Target: PAAR domain-containing protein from Pseudomonadota (possibly one domain of it): MVRRYDILKGDRTTSDGTVMGGDSNDRIGDREQAYEQDQVWCPACQSIGRIVCDGPRMSMKGPDGREGALSDDLCVCKCDSPPRLLPSQHSSFVDM
Starting binder, a nanobody numbered sequentially along the chain, and the first parent sequence: QVQLVESGGGLVQAGGSLRLSCTASGRTLSTLSTAWFRQAPGKERDRVSAIRASDGSTWYHDSVKGRFTISRDNAKNTVYLQMNSLKPEDTAVYYCAASSIGGTLRDYAFVYWGQGTQVTVSS

Backbone model:
């Protein structure tokens, strides 16, 4: 069993990056939930990357067809090895 | 296909209590995450509470913690929201919604919705 957590705007990466994007219409409390292609700042390579979904998941698409981002999804930026997204909450998740 | 029907709304004085019910047909609620949402006029719809199919755990919005309790009665295929210490700010249409994705709190994963029940809290 693998548990993956929903990613929110403001969540960090393994390279100390920050998820900058989120959907203002899909929140946990005041915090926007992030989706595929949302922007991520990566200080390691000083570039703006984008969320790329990776690994097992259940499909949870928003109205524009983008998948909900989960922990360990990729930040595809200029780094040779893409950083991974780290969750800041454990209340919203998918078990695979 | 899942149909959800809410009941139990009404008018109540501040400090009072109400219990909302959400009865499902078409699928067993033990296999669905169920949430209560509410929407006041001119405001966005907010999730108030949820009970997860994955492990039966519950989640509450900070504004209702300690006052509201979500529970499930599998024999009646019904989810309840017990609302205590009600405040005028709790006035809203309350909706029952369900998702086949067991642990998620993503709003877009909730694809089954009831018609809503009005709760009005007078001061």
């Amino acid at each position: 069993m693998v548990r993956r957590y929903d990613i929110l705007k403001g969540d960090r990466t393994t390279s100390d990056g920050t998820v900058m994007g989120g959907d203002s219409n899909d929140r946990i409390g005041d915090r926007e939930q992030a989706y595929e292609q949302d922007q991520v700042w990566c200080p390691a390579c000083q570039s703006i990357g984008r969320i790329v979904c990776d690994g097992p998941r259940m499909s949870m698409k928003g109205p524009d067809g983008r998948e909900g981002a989960l922990s360990d999804d990729l930040c595809v930026c200029k780094c040779d090895s893409p950083p991974r997204l780290l969750p800041s909450q454990h209340s919203s998740f998918v078990d695979m | 296909q899942v149909q959800l029907v809410e009941s139990g709304g009404g008018l109540v004085q501040a400090g009072g209590s109400l219990r909302l019910s959400c009865t499902a047909s078409g699928r067993t609620l033990s296999t669905l995450s169920t949430a209560w949402f509410r929407q006041a006029p001119g405001k966005e719809r907010d999730r108030v509470s949820a009970i997860r199919a994955s492990d039966g755990s519950t989640w509450y919005h900070d504004s209702v913690k300690g006052r509201f309790t979500i529970s499930r009665d599998n024999a009646k295929n019904t989810v309840y929201l017990q609302m205590n210490s009600l405040k005028p700010e709790d006035t809203a249409v309350y909706y029952c919604a369900a998702s086949s994705i067991g642990g998620t709190l993503r709003d877009y994963a909730f694809v089954y919705w009831g018609q809503g029940t009005q709760v009005t809290v007078s001061s």

Structures and binding effects here were computed, not measured, and experiments could show something different.

## Thr31Ile + Asp107Leu

Introducing Thr31Ile + Asp107Leu gave no clear predicted shift in binding, so the parent sequence stayed as it was. Residue 31, in CDR1, had no steady target contact before or after. In CDR3, Asp107 had placed its negative charge close to the target's Asp26 while its backbone hydrogen-bonded to that residue. Leu107 kept the backbone bond and packed against Asp26. The binder's Arg47 gained a salt bridge with Asp26, but Tyr108 lost its packing on the target's Asp23 and Asp26. These gains and losses may have offset each other.

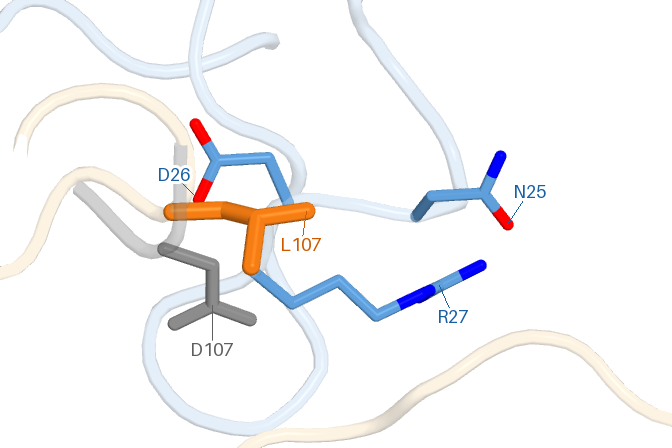
Close-up of Asp107Leu, with the old side chain gray, the new one orange, and the target's Asn25, Asp26 and Arg27 blue. Dashes in these pictures mark polar contacts in a single prediction; some don't hold up in repeat predictions, and the text doesn't count them.

## Arg52Thr + Gly103Asn

It was Arg52Thr + Gly103Asn that was evaluated next, and the resulting binder was predicted to be looser on the target than the parent sequence, which was kept. In CDR2, the Arg52 side chain had hydrogen-bonded to the backbone of the target's Ser91; Thr52 made only marginal contact there. In CDR3, Gly103 had paired backbone to backbone with the target's Phe93. Asn103 instead packed on Phe93, and its side chain bonded to the Ser91 backbone. Old contacts were largely exchanged for new ones, so the contacts alone do not explain the decline.

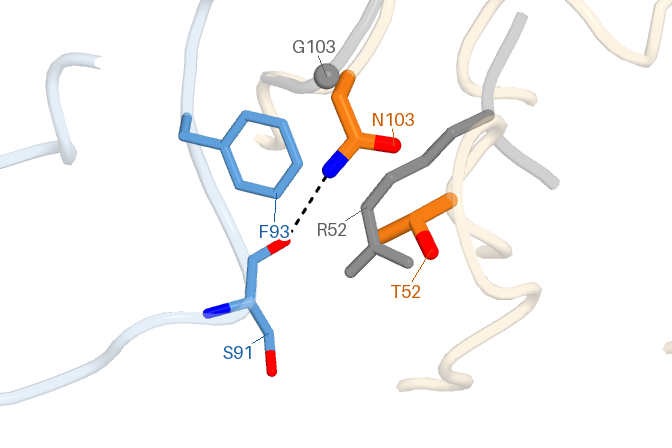
Close-up of Gly103Asn and Arg52Thr with the target's Ser91 and Phe93.

## Gly103Asn + Tyr108Val

Under the Gly103Asn + Tyr108Val variant, interaction with the target was predicted to be disfavoured, and the parent sequence stood. Tyr108, in CDR3, had hydrogen-bonded to the target's Asp23 and packed on Asp23, Asp26, Tyr35, Gly62 and Pro63. Gly103 had its backbone pairing with Phe93. The variant's modelled placement was unreliable, so its new contacts cannot be read. One inference is that valine, smaller and without a hydroxyl, could not replace what the tyrosine did.

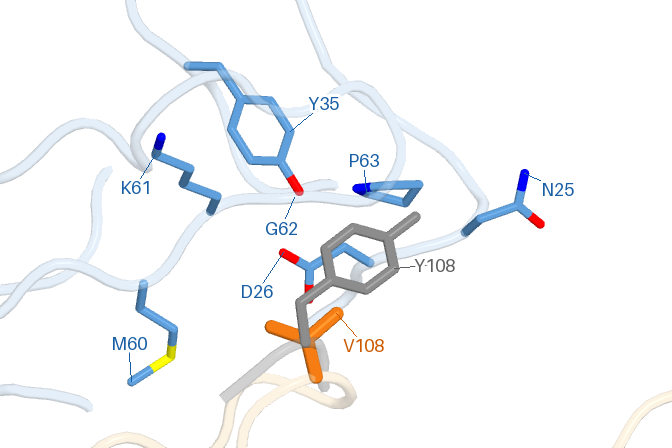
Close-up of Tyr108Val with the target's Asn25, Asp26, Tyr35, Met60, Lys61, Gly62 and Pro63.

## Asp55Lys + Ile101Leu + Tyr108Arg

The Asp55Lys + Ile101Leu + Tyr108Arg mutation was predicted to compromise affinity for the target severely, and it was not carried forward. Asp55, in CDR2, had no steady target contact. In CDR3, Ile101 packed on the target's Met58, Met60 and Val94, while Tyr108 covered Tyr35, Gly62 and Pro63 and reached Asp23. No trustworthy pose emerged for the variant. Arginine could have suited the nearby aspartates by charge, but it lacks tyrosine's aromatic ring, which may have mattered more. The three substitutions cannot be separated.

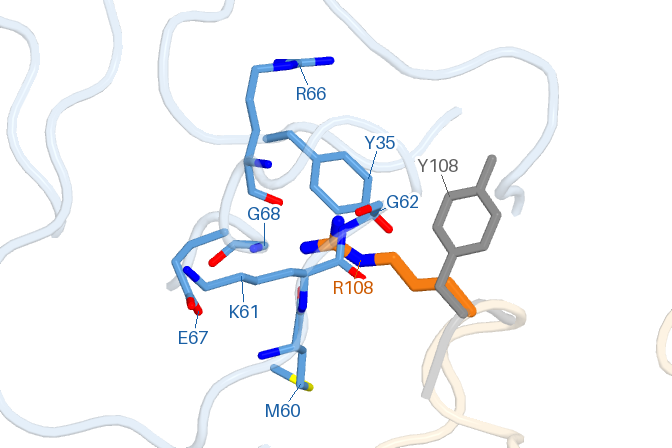
Close-up of Tyr108Arg, laid onto the earlier design's pose, with the target's Tyr35, Met60, Lys61, Gly62, Arg66, Glu67 and Gly68.

## Arg52His + Asp55Arg + Ala109Pro

With Arg52His + Asp55Arg + Ala109Pro made, the binder was expected to bind the target far worse, and the parent sequence remained. Arg52 had its side-chain bond to the Ser91 backbone, Asp55 touched nothing steadily, and Ala109, in CDR3, packed on the target's Met60. The model could not place the variant with confidence. Proline is bulkier than alanine and may have fitted poorly beside Met60, though the other two substitutions could equally have contributed.

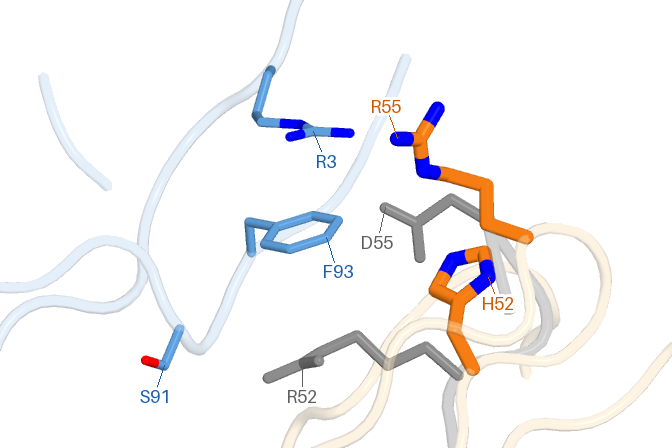
Close-up of Asp55Arg and Arg52His, laid onto the earlier design's pose, with the target's Arg3, Ser91 and Phe93.

## Gly103Phe + Thr104Leu + Tyr108Gly

Introducing Gly103Phe + Thr104Leu + Tyr108Gly gave a large predicted decline in binding, leaving the parent sequence in place. All three residues lie in CDR3. Gly103 and Thr104 both paired through their backbones with the target's Phe93; Thr104 also hydrogen-bonded to Asp6 and packed on Met60. Tyr108 had the broad contact described above. The variant's interface was too uncertain to read. Glycine has no side chain to fill tyrosine's place, a plausible part of the loss.

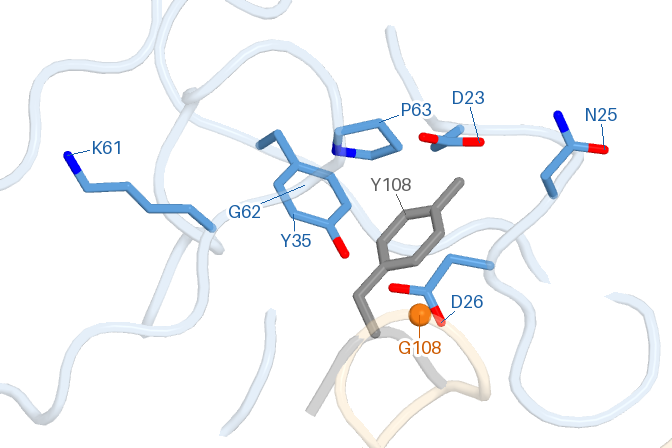
Close-up of Tyr108Gly, laid onto the earlier design's pose, with the target's Asp23, Asn25, Asp26, Tyr35, Lys61, Gly62 and Pro63.

## Trp59Tyr + Tyr108Val

It was Trp59Tyr + Tyr108Val that was evaluated, and the resulting binder was predicted to be looser on the target than the parent sequence, which was retained. In CDR2, Trp59 had grazed the target's Ile28 and Ser91; Tyr59 packed on Gly29. Val108 packed on Asp26 and Met60 and formed a backbone hydrogen bond to Asp26, but contact with Asp23, Tyr35, Gly62 and Pro63 was gone. Elsewhere, the binder's Arg52 gained packing on Ser91, while Leu105 lost its packing on Ile28 and its backbone bond to Gln33. Valine's smaller surface probably accounts for some of the lost contact.

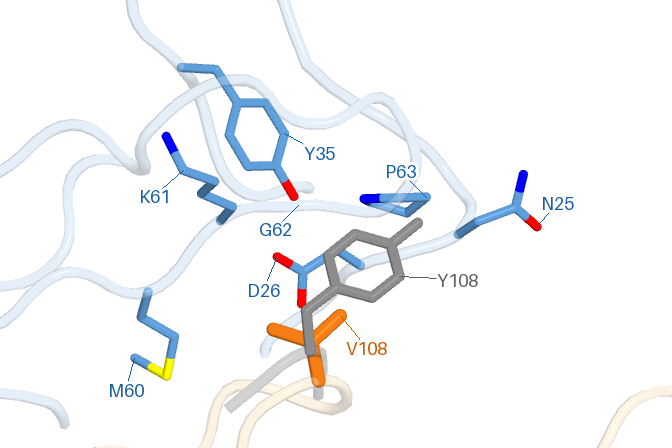
Close-up of Tyr108Val with the target's Asn25, Asp26, Tyr35, Met60, Lys61, Gly62 and Pro63.

## Leu105Lys + Arg106Thr

Under the Leu105Lys + Arg106Thr variant, interaction with the target was predicted to be strongly disfavoured, so neither substitution was kept. In CDR3, Leu105 packed on the target's Ile28 and Ser92, with backbone bonds to Gln33 and Ser92. Arg106 packed on Asp6, Gln33, Met60 and Gly68, formed salt bridges with Asp6 and Asp26, and bonded to the backbones of Ala34 and Ala69. The variant had no dependable pose. Threonine is much smaller than arginine and probably left part of that surface uncovered.

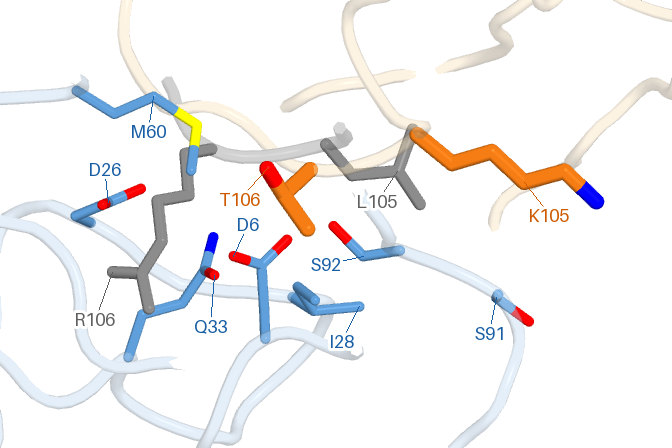
Close-up of Arg106Thr and Leu105Lys, laid onto the earlier design's pose, with the target's Asp6, Asp26, Ile28, Gln33, Met60, Ser91 and Ser92.

## Thr104Asp + Arg106Glu

The Thr104Asp + Arg106Glu mutation was predicted to compromise affinity for the target severely, and the parent sequence stayed. Thr104 had hydrogen-bonded to the target's Asp6, and Arg106 had paired its positive charge with Asp6 and Asp26. Both replacements are negative. Although the variant's contacts could not be resolved, repulsion from those target aspartates is a likely reason.

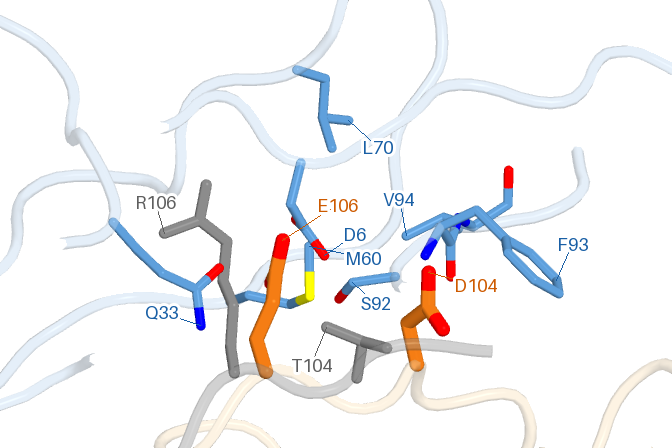
Close-up of Arg106Glu and Thr104Asp, laid onto the earlier design's pose, with the target's Asp6, Gln33, Met60, Leu70, Ser92, Phe93 and Val94.

## Asp55Thr + Tyr108Trp

With Asp55Thr + Tyr108Trp made, the binder was expected to bind the target far worse, and the parent sequence was unchanged. Asp55 still had no steady contact to lose in that parent. Tyr108 had its bond to the target's Asp23 and its packing around Tyr35, Gly62 and Pro63. No firm placement was predicted for the variant. Tryptophan is aromatic too, but larger, and may not have fitted the same space.

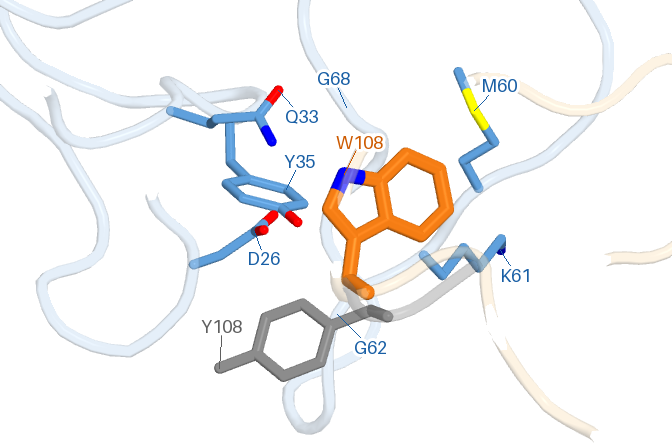
Close-up of Tyr108Trp, laid onto the earlier design's pose, with the target's Asp26, Gln33, Tyr35, Met60, Lys61, Gly62 and Gly68.

## Asp107Asn + Ala109Tyr

Introducing Asp107Asn + Ala109Tyr gave a large predicted decline in binding, and neither was carried forward. Asparagine removed a negative charge from beside the target's Asp26, which by itself might have been expected to help. Ala109 had packed on the target's Met60, and tyrosine is far bulkier, so crowding there is a possible cause. The uncertain pose leaves this unsettled.

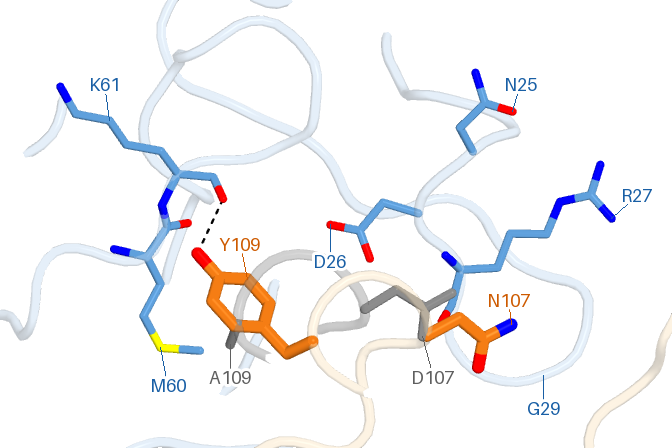
Close-up of Asp107Asn and Ala109Tyr with the target's Asn25, Asp26, Arg27, Gly29, Met60 and Lys61.

## Thr104Ser + Arg106Gly + Tyr108Arg

It was Thr104Ser + Arg106Gly + Tyr108Arg that was evaluated, and the resulting binder was predicted to be much looser on the target than the parent sequence, which was kept. Serine retained the hydroxyl of Thr104, which had bonded to the target's Asp6. Glycine, however, removed the whole Arg106 side chain, with its packing on Asp6, Gln33, Met60 and Gly68, and arginine replaced the Tyr108 ring. The variant's pose was unreliable; lost side-chain surface at 106 may be part of the explanation.

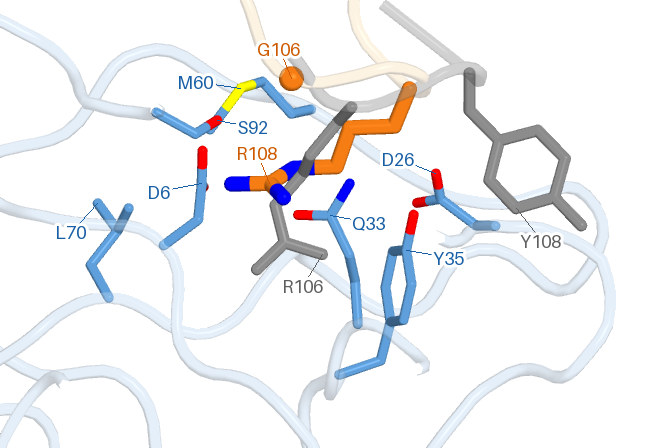
Close-up of Tyr108Arg and Arg106Gly, laid onto the earlier design's pose, with the target's Asp6, Asp26, Gln33, Tyr35, Met60, Leu70 and Ser92.

## Thr104Phe + Asp107Thr + Tyr108Ile

Under the Thr104Phe + Asp107Thr + Tyr108Ile variant, interaction with the target was predicted to be strongly disfavoured, and the parent sequence held. Thr104 had bonded to the target's Asp6, Asp107 had bonded to Asp26 through its backbone, and Tyr108 had packed over Tyr35, Gly62 and Pro63. What replaced these contacts could not be modelled with confidence. Isoleucine has neither tyrosine's ring nor its hydroxyl, which may have contributed.

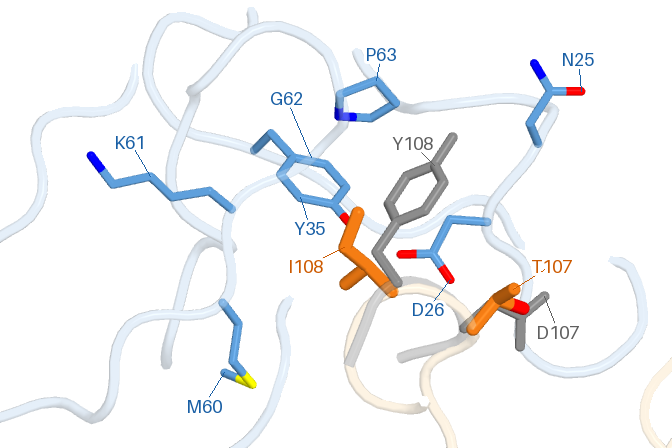
Close-up of Tyr108Ile and Asp107Thr, laid onto the earlier design's pose, with the target's Asn25, Asp26, Tyr35, Met60, Lys61, Gly62 and Pro63.

## Arg52Thr + Trp59Tyr + Asp107Leu

The Arg52Thr + Trp59Tyr + Asp107Leu mutation was predicted to boost affinity for the target by a large margin, and all three substitutions entered the parent sequence. Thr52 packed on the target's Ser91, Tyr59 packed on Ile28, and Leu107 packed on Asp26 while keeping its backbone bond there. Nearby in CDR2, Ser54 gained packing on Phe93, and Asp55 and Ser57 gained hydrogen bonds to Ser91. Tyr108 lost its packing on Asp23 and Asp26. The broader CDR2 contact may underlie the gain, but no single substitution can be credited with it.

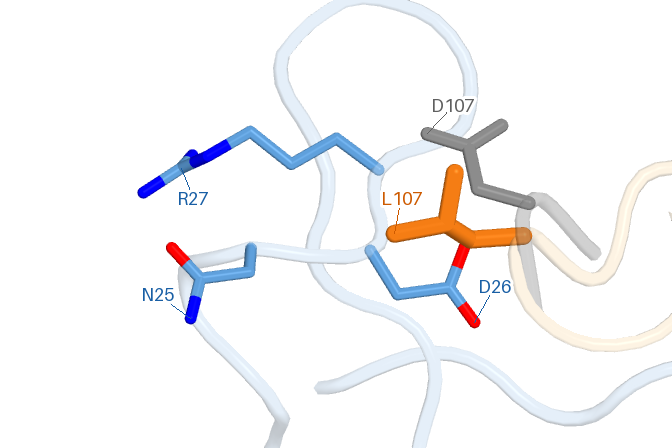
Close-up of Asp107Leu with the target's Asn25, Asp26 and Arg27.

## Ile101Thr + Arg106Gly

With Ile101Thr + Arg106Gly made, the binder was expected to bind the target far worse than the new parent sequence, which was kept. Ile101 had packed on the target's Met58, Met60 and Val94. Arg106 now had a salt bridge with Asp6 alone, plus hydrogen bonds to Gln33 and the backbones of Ala34 and Ala69, and its earlier packing. The variant gave no reliable pose. Threonine is more polar than isoleucine and probably suited that nonpolar patch less well, while glycine again removed the side chain at 106.

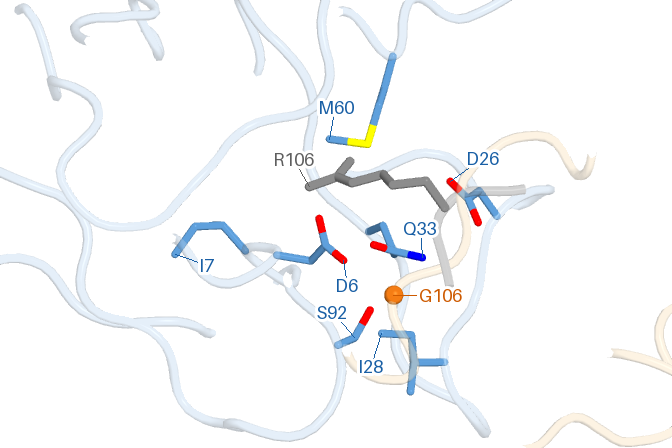
Close-up of Arg106Gly, laid onto the earlier design's pose, with the target's Asp6, Ile7, Asp26, Ile28, Gln33, Met60 and Ser92.

## Gly103Asn + Arg106Ile

Introducing Gly103Asn + Arg106Ile gave a plain predicted improvement in binding, and both substitutions joined the parent sequence. Asn103 packed on the target's Phe93 in place of the glycine's backbone pairing. Ile106 gave up arginine's salt bridge and hydrogen bonds but still packed on Asp6, Gln33, Met60 and Gly68. Elsewhere in the binder, Arg47 gained packing on Ile28, Asp55 on Ser91 and Tyr59 on Arg31. Arg47 lost a bond to the Arg27 backbone, and Leu105 lost its packing on Ile28 and its backbone bond to Gln33. A nonpolar side chain at 106 may suit Met60 well, though the two substitutions were not tested apart.

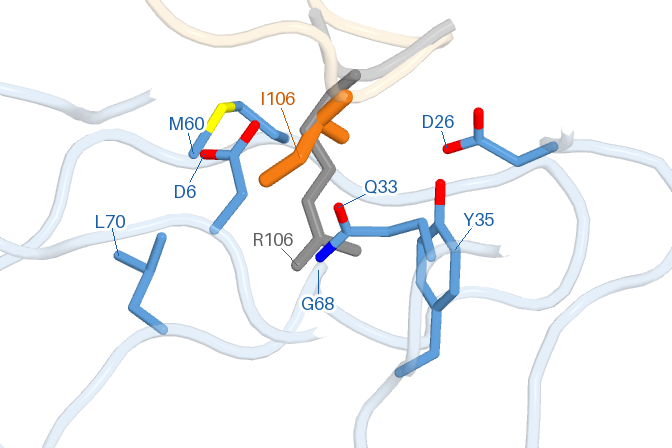
Close-up of Arg106Ile with the target's Asp6, Asp26, Gln33, Tyr35, Met60, Gly68 and Leu70.

## The best design and what this target wants

The overall best was this last variant, predicted to bind far better than the starting design. It carries Arg52Thr, Trp59Tyr, Gly103Asn, Arg106Ile and Asp107Leu: QVQLVESGGGLVQAGGSLRLSCTASGRTLSTLSTAWFRQAPGKERDRVSAITASDGSTYYHDSVKGRFTISRDNAKNTVYLQMNSLKPEDTAVYYCAASSIGNTLILYAFVYWGQGTQVTVSS

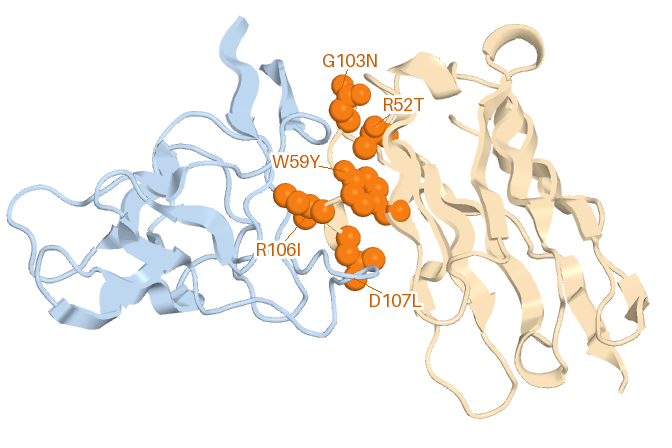
The whole final complex, with the target pale blue, the binder pale orange, and the side chains that differ from the start shown as orange spheres.

The predictions favor a binder whose CDR3 carries most of the interface, with CDR2 supporting it around the target's Ser91 and Phe93. Nearly every substitution was tested in company, so these lessons are tentative.

At 108, keep tyrosine against the target's Tyr35, Lys61, Gly62 and Pro63; valine, isoleucine, glycine, arginine and tryptophan all appeared only in weaker variants. At 101, keep isoleucine for the patch of Met58, Met60 and Val94. At 106, use a side chain large enough to cover Met60 and its neighbours: isoleucine came with a gain, whereas threonine, glycine and glutamate came with large losses. Keep threonine at 104, beside Asp6, leucine at 105, and small alanine at 109, next to Met60.

At 107, leucine is favored beside Asp26, though it came with no clear change in one variant and a large gain in another. Threonine at 52 and tyrosine at 59 worked together with it, yet each also appeared in a weaker variant. Asparagine at 103 likewise seems to depend on its partners. Leave Asp55 alone, since it came to bond with Ser91 in the best design, and keep Arg47, which pairs with Asp26.

Above all, avoid adding negative charge near the target's Asp6 and Asp26, stripping side chains from the centre of CDR3, or placing bulk at 109.